# Mutating a minibinder against a Bacillus polyketide cyclase/dehydrase/lipid transport protein

The binder covered a largely hydrophobic, helical stretch of its target, a polyketide cyclase/dehydrase/lipid transport protein from Bacillus, along with a neighboring turn rich in charged residues. All structures and binding outcomes described here were predicted by computer rather than measured.

Target sequence: MIRNQVVIEKNQASVFERVVEAGHREHWMDEIQSINMEGPVRAGTKFIQNQIEGKRKTTYQGVIEKIEAPHYFSYKLISNAFDMRIGYELQGQGASTNVIQFYDVRYKSFFAKMMGTLFSGLMKRLARKQLDNLKEYCERG

Starting minibinder, 94 residues: SEERVAVLEEALEIANDPDFDIYDIMYVITETMKFAYDMLKNKEKASEREIDLAERILKRAIELEKVSKDEALRNAIKRHIGMLTVKIEKLKKQ

The two are predicted to dock like this:
């Protein structure tokens, strides 16, 4: 499991909106090319997430797992090789918000597990970069 | 075995991708060398494919060592280059 934390100088409701809304997420997650929601933003809603990393293009089936505004949001990305749960816990303190980001990966084969082990450090760096980008995005406006 | 070779081939392809951030690639090559070493460490003989793959990984690692600006990361790459080089040379003598 990857777990990162950052303090964002923006109120909790505003940060939560930027974490939850697909239109916002495309602005702080550099790898995302598109997110196509299949319905309103609520638990169980499916979406398609298209990504590019280097020359690699990947399409994930997504599903919103839980939304507890304004402090908790999680979703799953589903592929043949693994399922990935991504989540955000928010705690507001007036004009600032503490954000905990977590990634949890379930590998579906031995090959996928070996790849995941090899790339675990890169995964951690990319997750940290996403969280830092969220801070920058929120604080810029 | 064949699965481990496939993992290493994939990792090397990513390490050679010019569109990846160079700093991220340096982490990838380090982990790739560790995995290659673990694959070979208890063998007395390795296939031509395994040796060729390990040598290609080593070549890329040497390139990345030369351009690394982070001292700690450069030292880690250098250490694993040394370990893998010694292992490859032992396997080629047999």
């Amino acid at each position: 499991m990857i777990r990162n934390q950052v303090v964002i100088e923006k109120n909790q409701a505003s940060v939560f909106e930027r974490v939850v809304e697909a239109g916002h997420r495309e602005h702080w997650m550099d790898e995302i090319q598109s997110i196509n929601m299949e319905g309103p933003v609520r638990a169980g809603t499916k979406f398609i997430q298209n990504q590019i990393e280097g020359k690699r293009k990947t399409t994930y089936q997504g599903v919103i797992e839980k939304i507890e505004a304004p402090h908790y949001f999680s979703y799953k990305l589903i592929s043949n090789a693994f399922d990935m749960r991504i989540g955000y816990e928010l705690q507001g303190q007036g004009a600032s918000t503490n954000v905990i980001q977590f990634y949890d990966v379930r590998y579906k084969s031995f090959f996928a597990k070996m790849m995941g082990t090899l790339f675990s450090g890169l995964m951690k760096r990319l997750a940290r970069k996403q969280l830092d980008n969220l801070k920058e995005y929120c604080e810029r406006g | 075995s064949e699965e481990r070779v496939a993992v290493l081939e994939e990792a090397l392809e990513i390490a050679n991708d010019p569109d990846f951030d160079i700093y991220d690639i340096m982490y990838v090559i380090t982990e790739t060398m560790k995995f290659a070493y673990d694959m070979l460490k208890n063998k007395e003989k390795a296939s031509e494919r395994e040796i060729d793959l390990a040598e290609r990984i080593l070549k890329r690692a040497i390139e990345l060592e030369k351009v690394s600006k982070d001292e700690a990361l450069r030292n880690a790459i250098k250490r694993h280059i040394g370990m893998l080089t010694v292992k490859i040379e032992k396997l080629k003598k047999q």

The binder's first helix laid V7, A11 and I14 along target F111, M114, M115, L118 and F119, while its E10 and E13 formed salt bridges with target R56. The following loop met the target's turn at E53, G54 and K55. The second helix covered the target from M114 to R125. This design was the first lead.

## V7A

With V7A, the modelled complex seemed more loosely bound than the starting design. Binder V7 had rested against target F111, M114 and M115. Alanine offers less hydrophobic surface, which may have mattered in this background, but the mutant could not be placed reliably on the target.

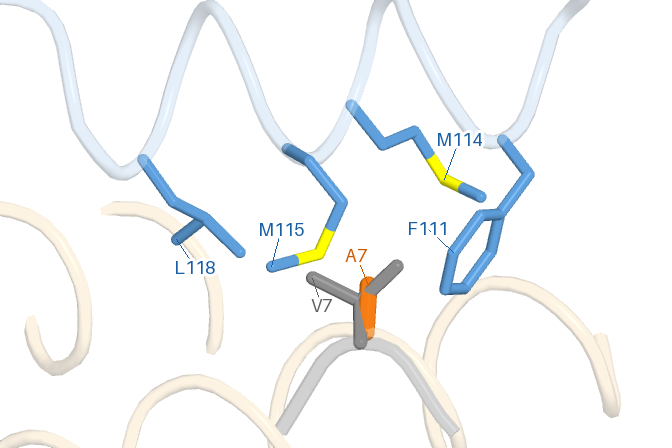
V7A beside target F111, M114, M115 and L118, with the old side chain gray, the new one orange and target residues blue. Only one of the repeated predictions is pictured each time, with dashes for its possible hydrogen bonds; the text goes by what most predictions agree on, which may be fewer bonds.

## E3R and Y27R

Predicted affinity after E3R and Y27R stood below that of the current lead. Binder E3, in the first helix, had only grazed target F110, F111 and M114, whereas Y27, in the second, lay against target R125. An arginine facing R125 could be repelled, but no dependable binding geometry emerged, and the mutations were not separated.

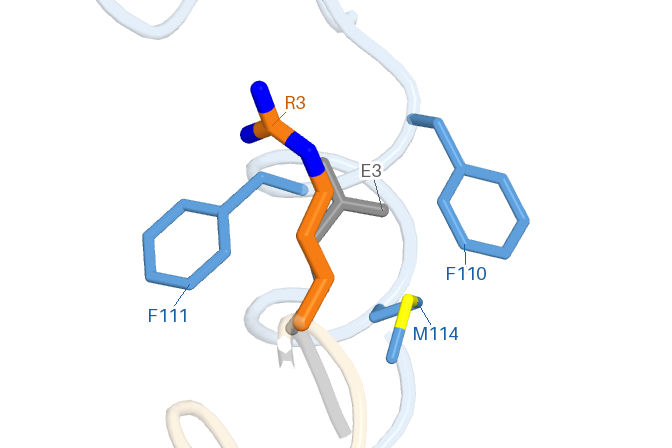
E3R near target F110, F111 and M114.

## E10K

Relative to the current lead, E10K made the computed interaction weaker. Binder E10 had paired with target R56 and touched M115. Lysine cannot keep that salt bridge, a plausible cost in this setting, although the mutant's own contacts were uncertain.

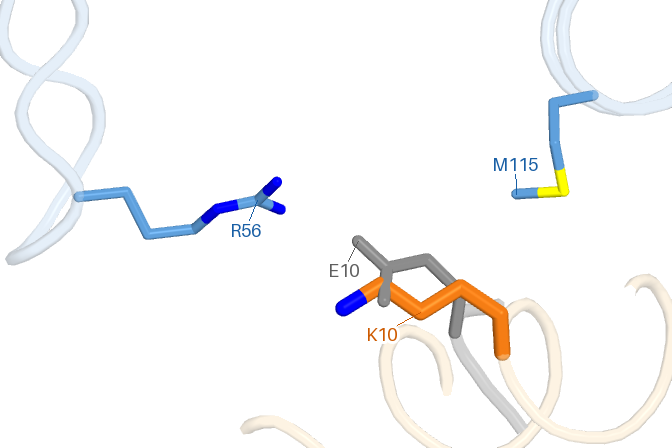
E10K with target R56 and M115.

## E31D and A61G

Together, E31D and A61G appeared to improve predicted binding greatly, and this mutant became the current lead. In the second helix, binder D31 touched target L118 as E31 had, keeping the charge on a shorter side chain. Position 61, in the third helix, made no lasting target contact before or after.

The first helix gained contacts: binder E3 with target M114, V7 with L118, and A11 with F119. The binder may have settled more closely onto the hydrophobic stretch, but neither mutation could be credited alone.

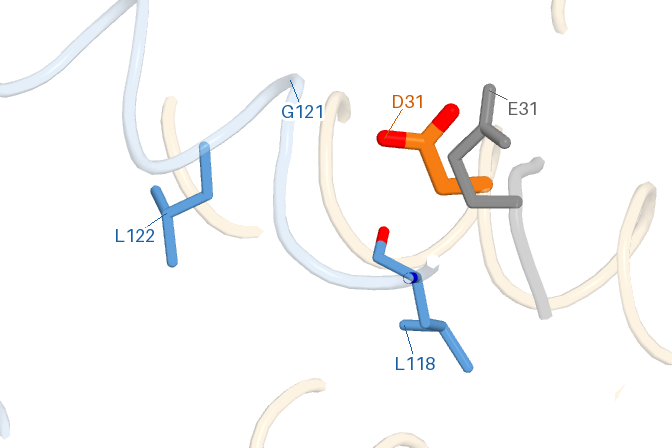
E31D beside target L118, G121 and L122.

## V7Y

V7Y brought a large loss of predicted affinity. Binder V7 had by now nestled among target F111, M114, M115 and L118. The mutant had no well-defined placement, suggesting that tyrosine was too bulky for this spot.

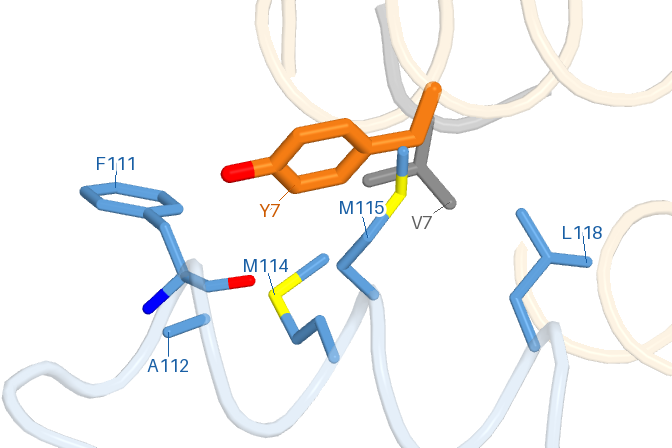
V7Y among target F111, A112, M114, M115 and L118.

## I14Q and P18Y

The mutant carrying I14Q and P18Y was predicted to bind much more weakly than the current lead. Binder I14 had packed against target R56 and F119, and loop residue P18 against K55. Glutamine put a polar group at a hydrophobic contact, and removing proline may have loosened the loop. Either could explain why no reliable complex emerged.

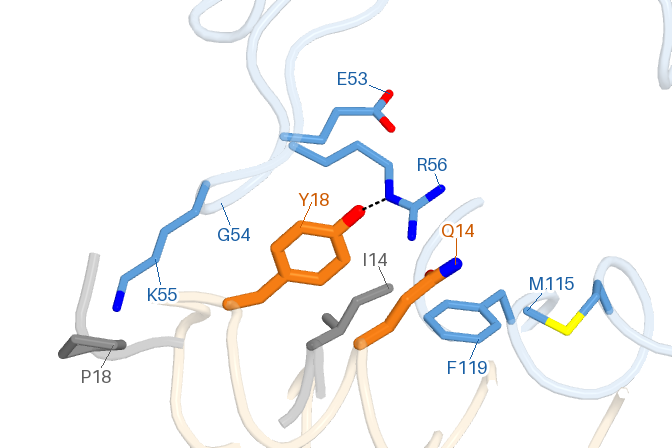
I14Q and P18Y with target E53, G54, K55, R56, M115 and F119.

## D19F and Y27E

With D19F and Y27E, the modelled complex seemed far more loosely bound. Binder loop position 19 shifted from target G54 and K55 to E53 and G54, while E27 replaced tyrosine's packing against target R125 with a salt bridge. Among other changes, binder A11 lost target L118 and binder D17 lost G54. The new charge pair apparently did not make up for the disturbed packing.

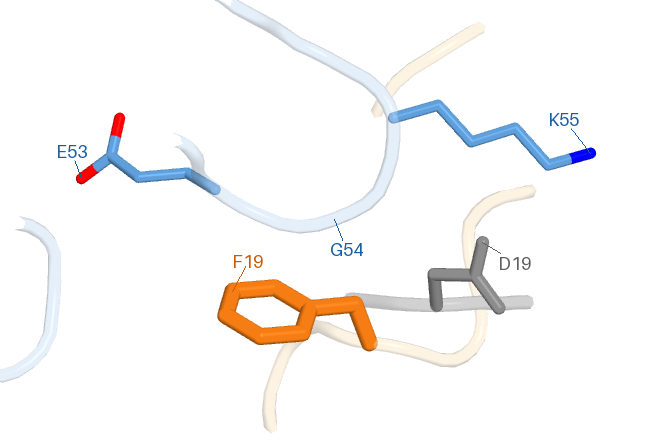
D19F beside target E53, G54 and K55.

## F20Y and Y27A

Expected affinity after F20Y and Y27A stood below that of the current lead. In the binder loop, Y20 kept phenylalanine's contacts with target E53 and G54 and added a hydrogen bond to the E53 backbone. Binder A27 still touched target R125, but with a much smaller side chain. Losing that ring may have outweighed the new bond, though either mutation could have contributed.

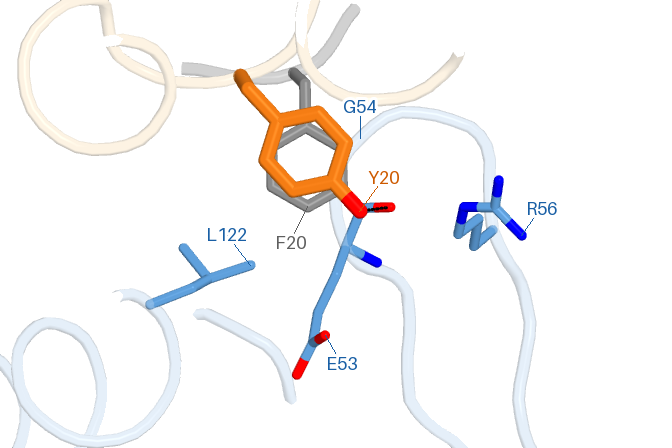
F20Y near target E53, G54, R56 and L122.

## E10Q and A11L

Relative to the current lead, E10Q and A11L made the predicted interaction much weaker. Glutamine removed the charge that paired binder position 10 with target R56. Leucine added bulk where binder A11 already met target L118 and F119. Crowding was a possible cause, but the mutant's position was too uncertain to show it.

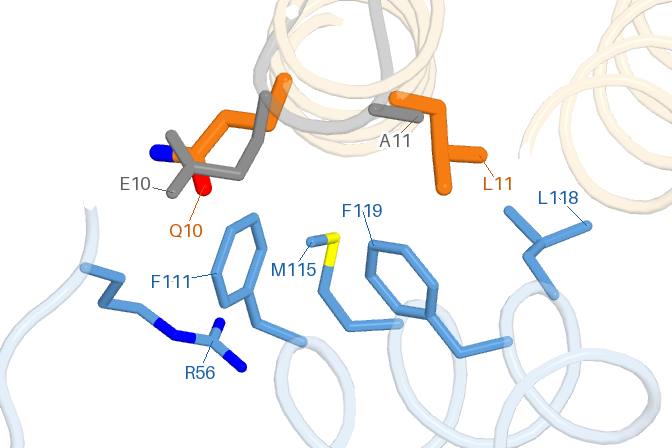
E10Q and A11L with target R56, F111, M115, L118 and F119.

## F20W

F20W appeared to improve binding in the model and was carried forward. Like phenylalanine, binder W20 lay against target E53 and G54, but its larger ring system also reached L122 and L126. Bridging the turn and the hydrophobic helix probably supplied the advantage. Binder A6 also gained packing with target F111, and E10 with R56.

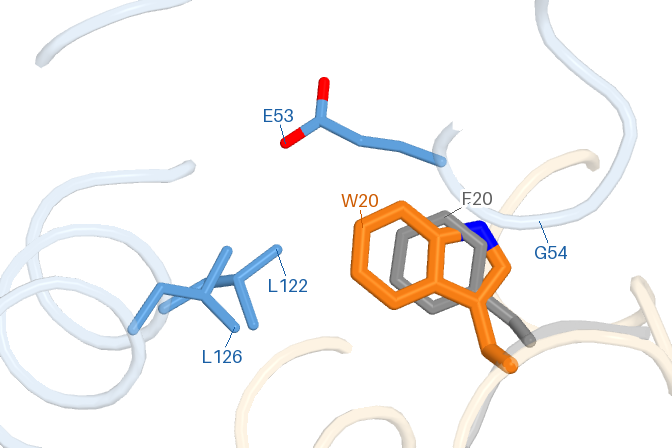
F20W among target E53, G54, L122 and L126.

## D31Y

D31Y produced a large drop in predicted affinity. Binder D31 had sat against target L118, and the mutant found no trustworthy binding arrangement. An aromatic ring probably needed more room than the facing helices allowed.

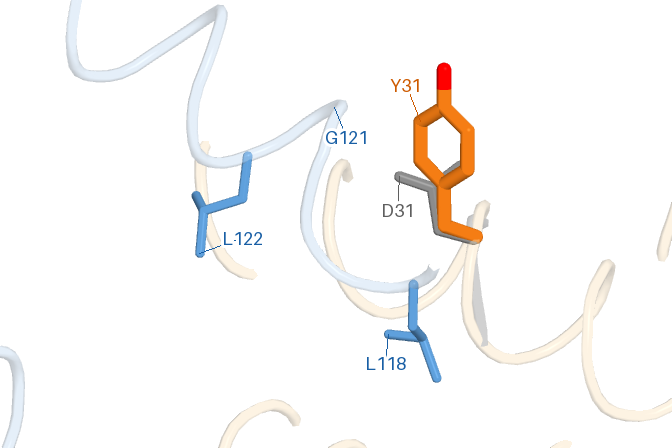
D31Y laid onto the earlier design's pose, beside target L118, G121 and L122.

## W20Y

The W20Y mutant was expected to bind far more weakly than the current lead. Binder Y20 retained target E53 and G54 and hydrogen-bonded to the E53 backbone, but no longer reached L122 or L126. This single mutation suggested that tryptophan's hydrophobic reach was worth more than the hydrogen bond.

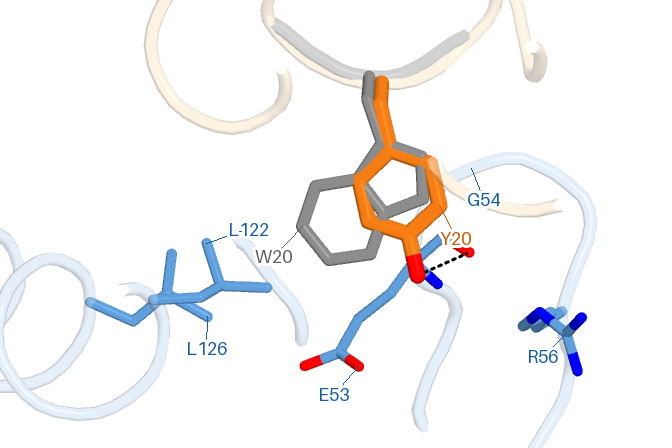
W20Y with target E53, G54, R56, L122 and L126.

## Y27D

With Y27D, the computed complex seemed much more loosely bound. Binder D27 formed a salt bridge with target R125 in place of tyrosine's packing, and binder A6 lost target F111. An exposed charge pair competes with water, so it may have offered less than a broad ring lying against the arginine.

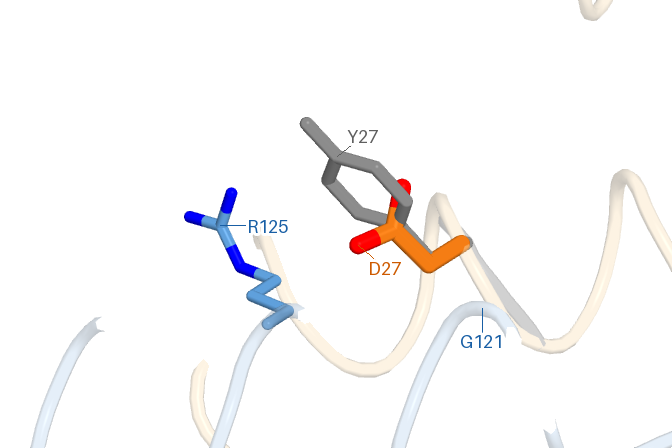
Y27D beside target G121 and R125.

## V7A and E10K

Predicted affinity after V7A and E10K stood above that of the current lead, and both were kept. Binder A7 retained target F111 and M114 but gave up M115 and L118. Binder K10 still touched target M115, without the salt bridge or packing with R56.

Elsewhere, binder R4 gained target M114, W20 gained R56, and D19 formed a backbone-to-backbone hydrogen bond with K55. Binder A6, A11 and I14 lost contact with target F111, F119 and R56, respectively.

Each mutation alone had weakened the starting design's predicted binding. Here they seemed to permit a different seating of the binder, but whether that depended on their pairing or on the mutations already adopted remained unresolved.

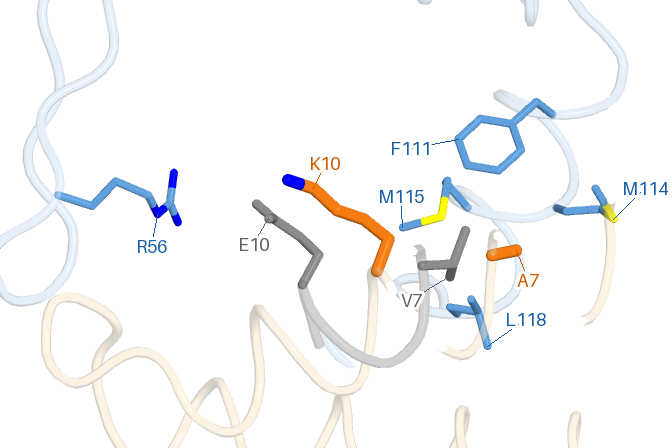
V7A and E10K with target R56, F111, M114, M115 and L118.

## D31Q

D31Q led to a large predicted affinity loss. In the current lead, binder D31 touched target L118 and hydrogen-bonded to the G121 backbone. Longer, neutral glutamine may not have suited this close approach, although its contacts could not be established.

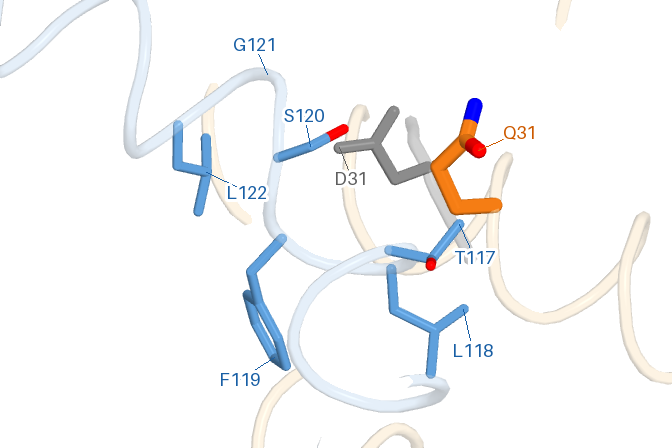
D31Q beside target T117, L118, F119, S120, G121 and L122.

## A6R and Y27Q

The mutant with A6R and Y27Q was computed to bind much more weakly than the current lead. In the first helix, binder R6 packed against target F111, which alanine had only brushed. Binder Q27 kept target G121 but lost tyrosine's contacts with L122 and R125.

The binder loop also shifted: D19 lost its backbone bond to target K55, and W20 moved from target R56 and F119 to E53 and G54. The result was consistent with a need for the ring at position 27, though A6R may have shared the cost.

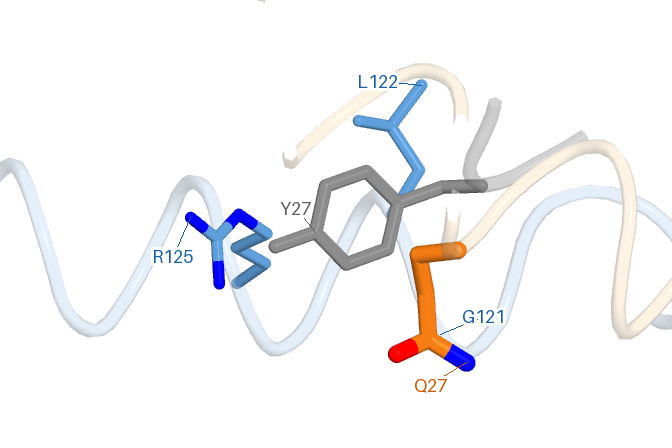
Y27Q near target G121, L122 and R125.

## A6L and D31M

With A6L and D31M, the predicted complex seemed far more loosely bound. Binder A6 had scarcely reached target F111, whereas D31 had engaged L118 and the G121 backbone. Methionine is longer and lacks aspartate's polar end, a likely difficulty here. Without a reliable structure or separate mutants, however, an effect of A6L could not be excluded.

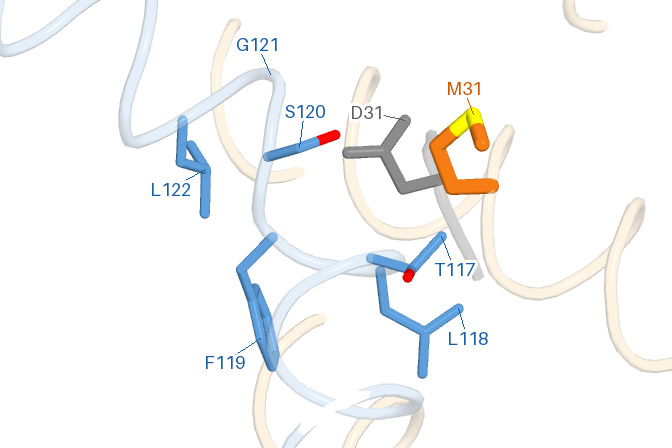
D31M beside target T117, L118, F119, S120, G121 and L122.

## The resulting design and what this target wants

The best design carried V7A, E10K, F20W, E31D and A61G. It had a confidently modelled interface and was predicted to bind far better than the start.

Its sequence: SEERVAALEKALEIANDPDWDIYDIMYVITDTMKFAYDMLKNKEKASEREIDLAERILKRGIELEKVSKDEALRNAIKRHIGMLTVKIEKLKKQ

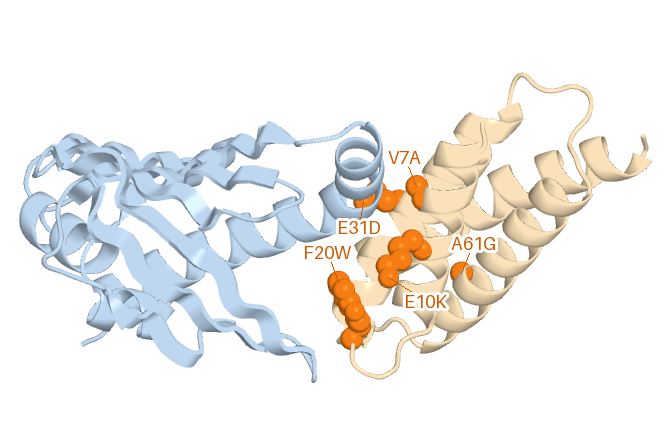
The whole final complex, with the target pale blue, the binder pale orange and side chains that differ from the start as orange spheres.

The predictions favored covering the target's hydrophobic stretch from F111 to F119 with small side chains at binder positions 7 and 11, supported by nonpolar I14, V28 and F35. Tyrosine at 7 was strongly disfavored. Alanine at 7 and lysine at 10 helped when introduced together in the improved background, but not singly at the start.

In the binder loop, the predictions preferred tryptophan at 20 to phenylalanine or tyrosine. It ended against target R56 and F119, next to the backbone bond between binder D19 and target K55. In the second helix, they favored tyrosine at 27 against target G121, L122 and R125, and a short aspartate at 31 beside L118 and G121. They argued against longer or bulkier residues at 31, and against trading broad aromatic packing at 20 or 27 for a hydrogen bond or salt bridge.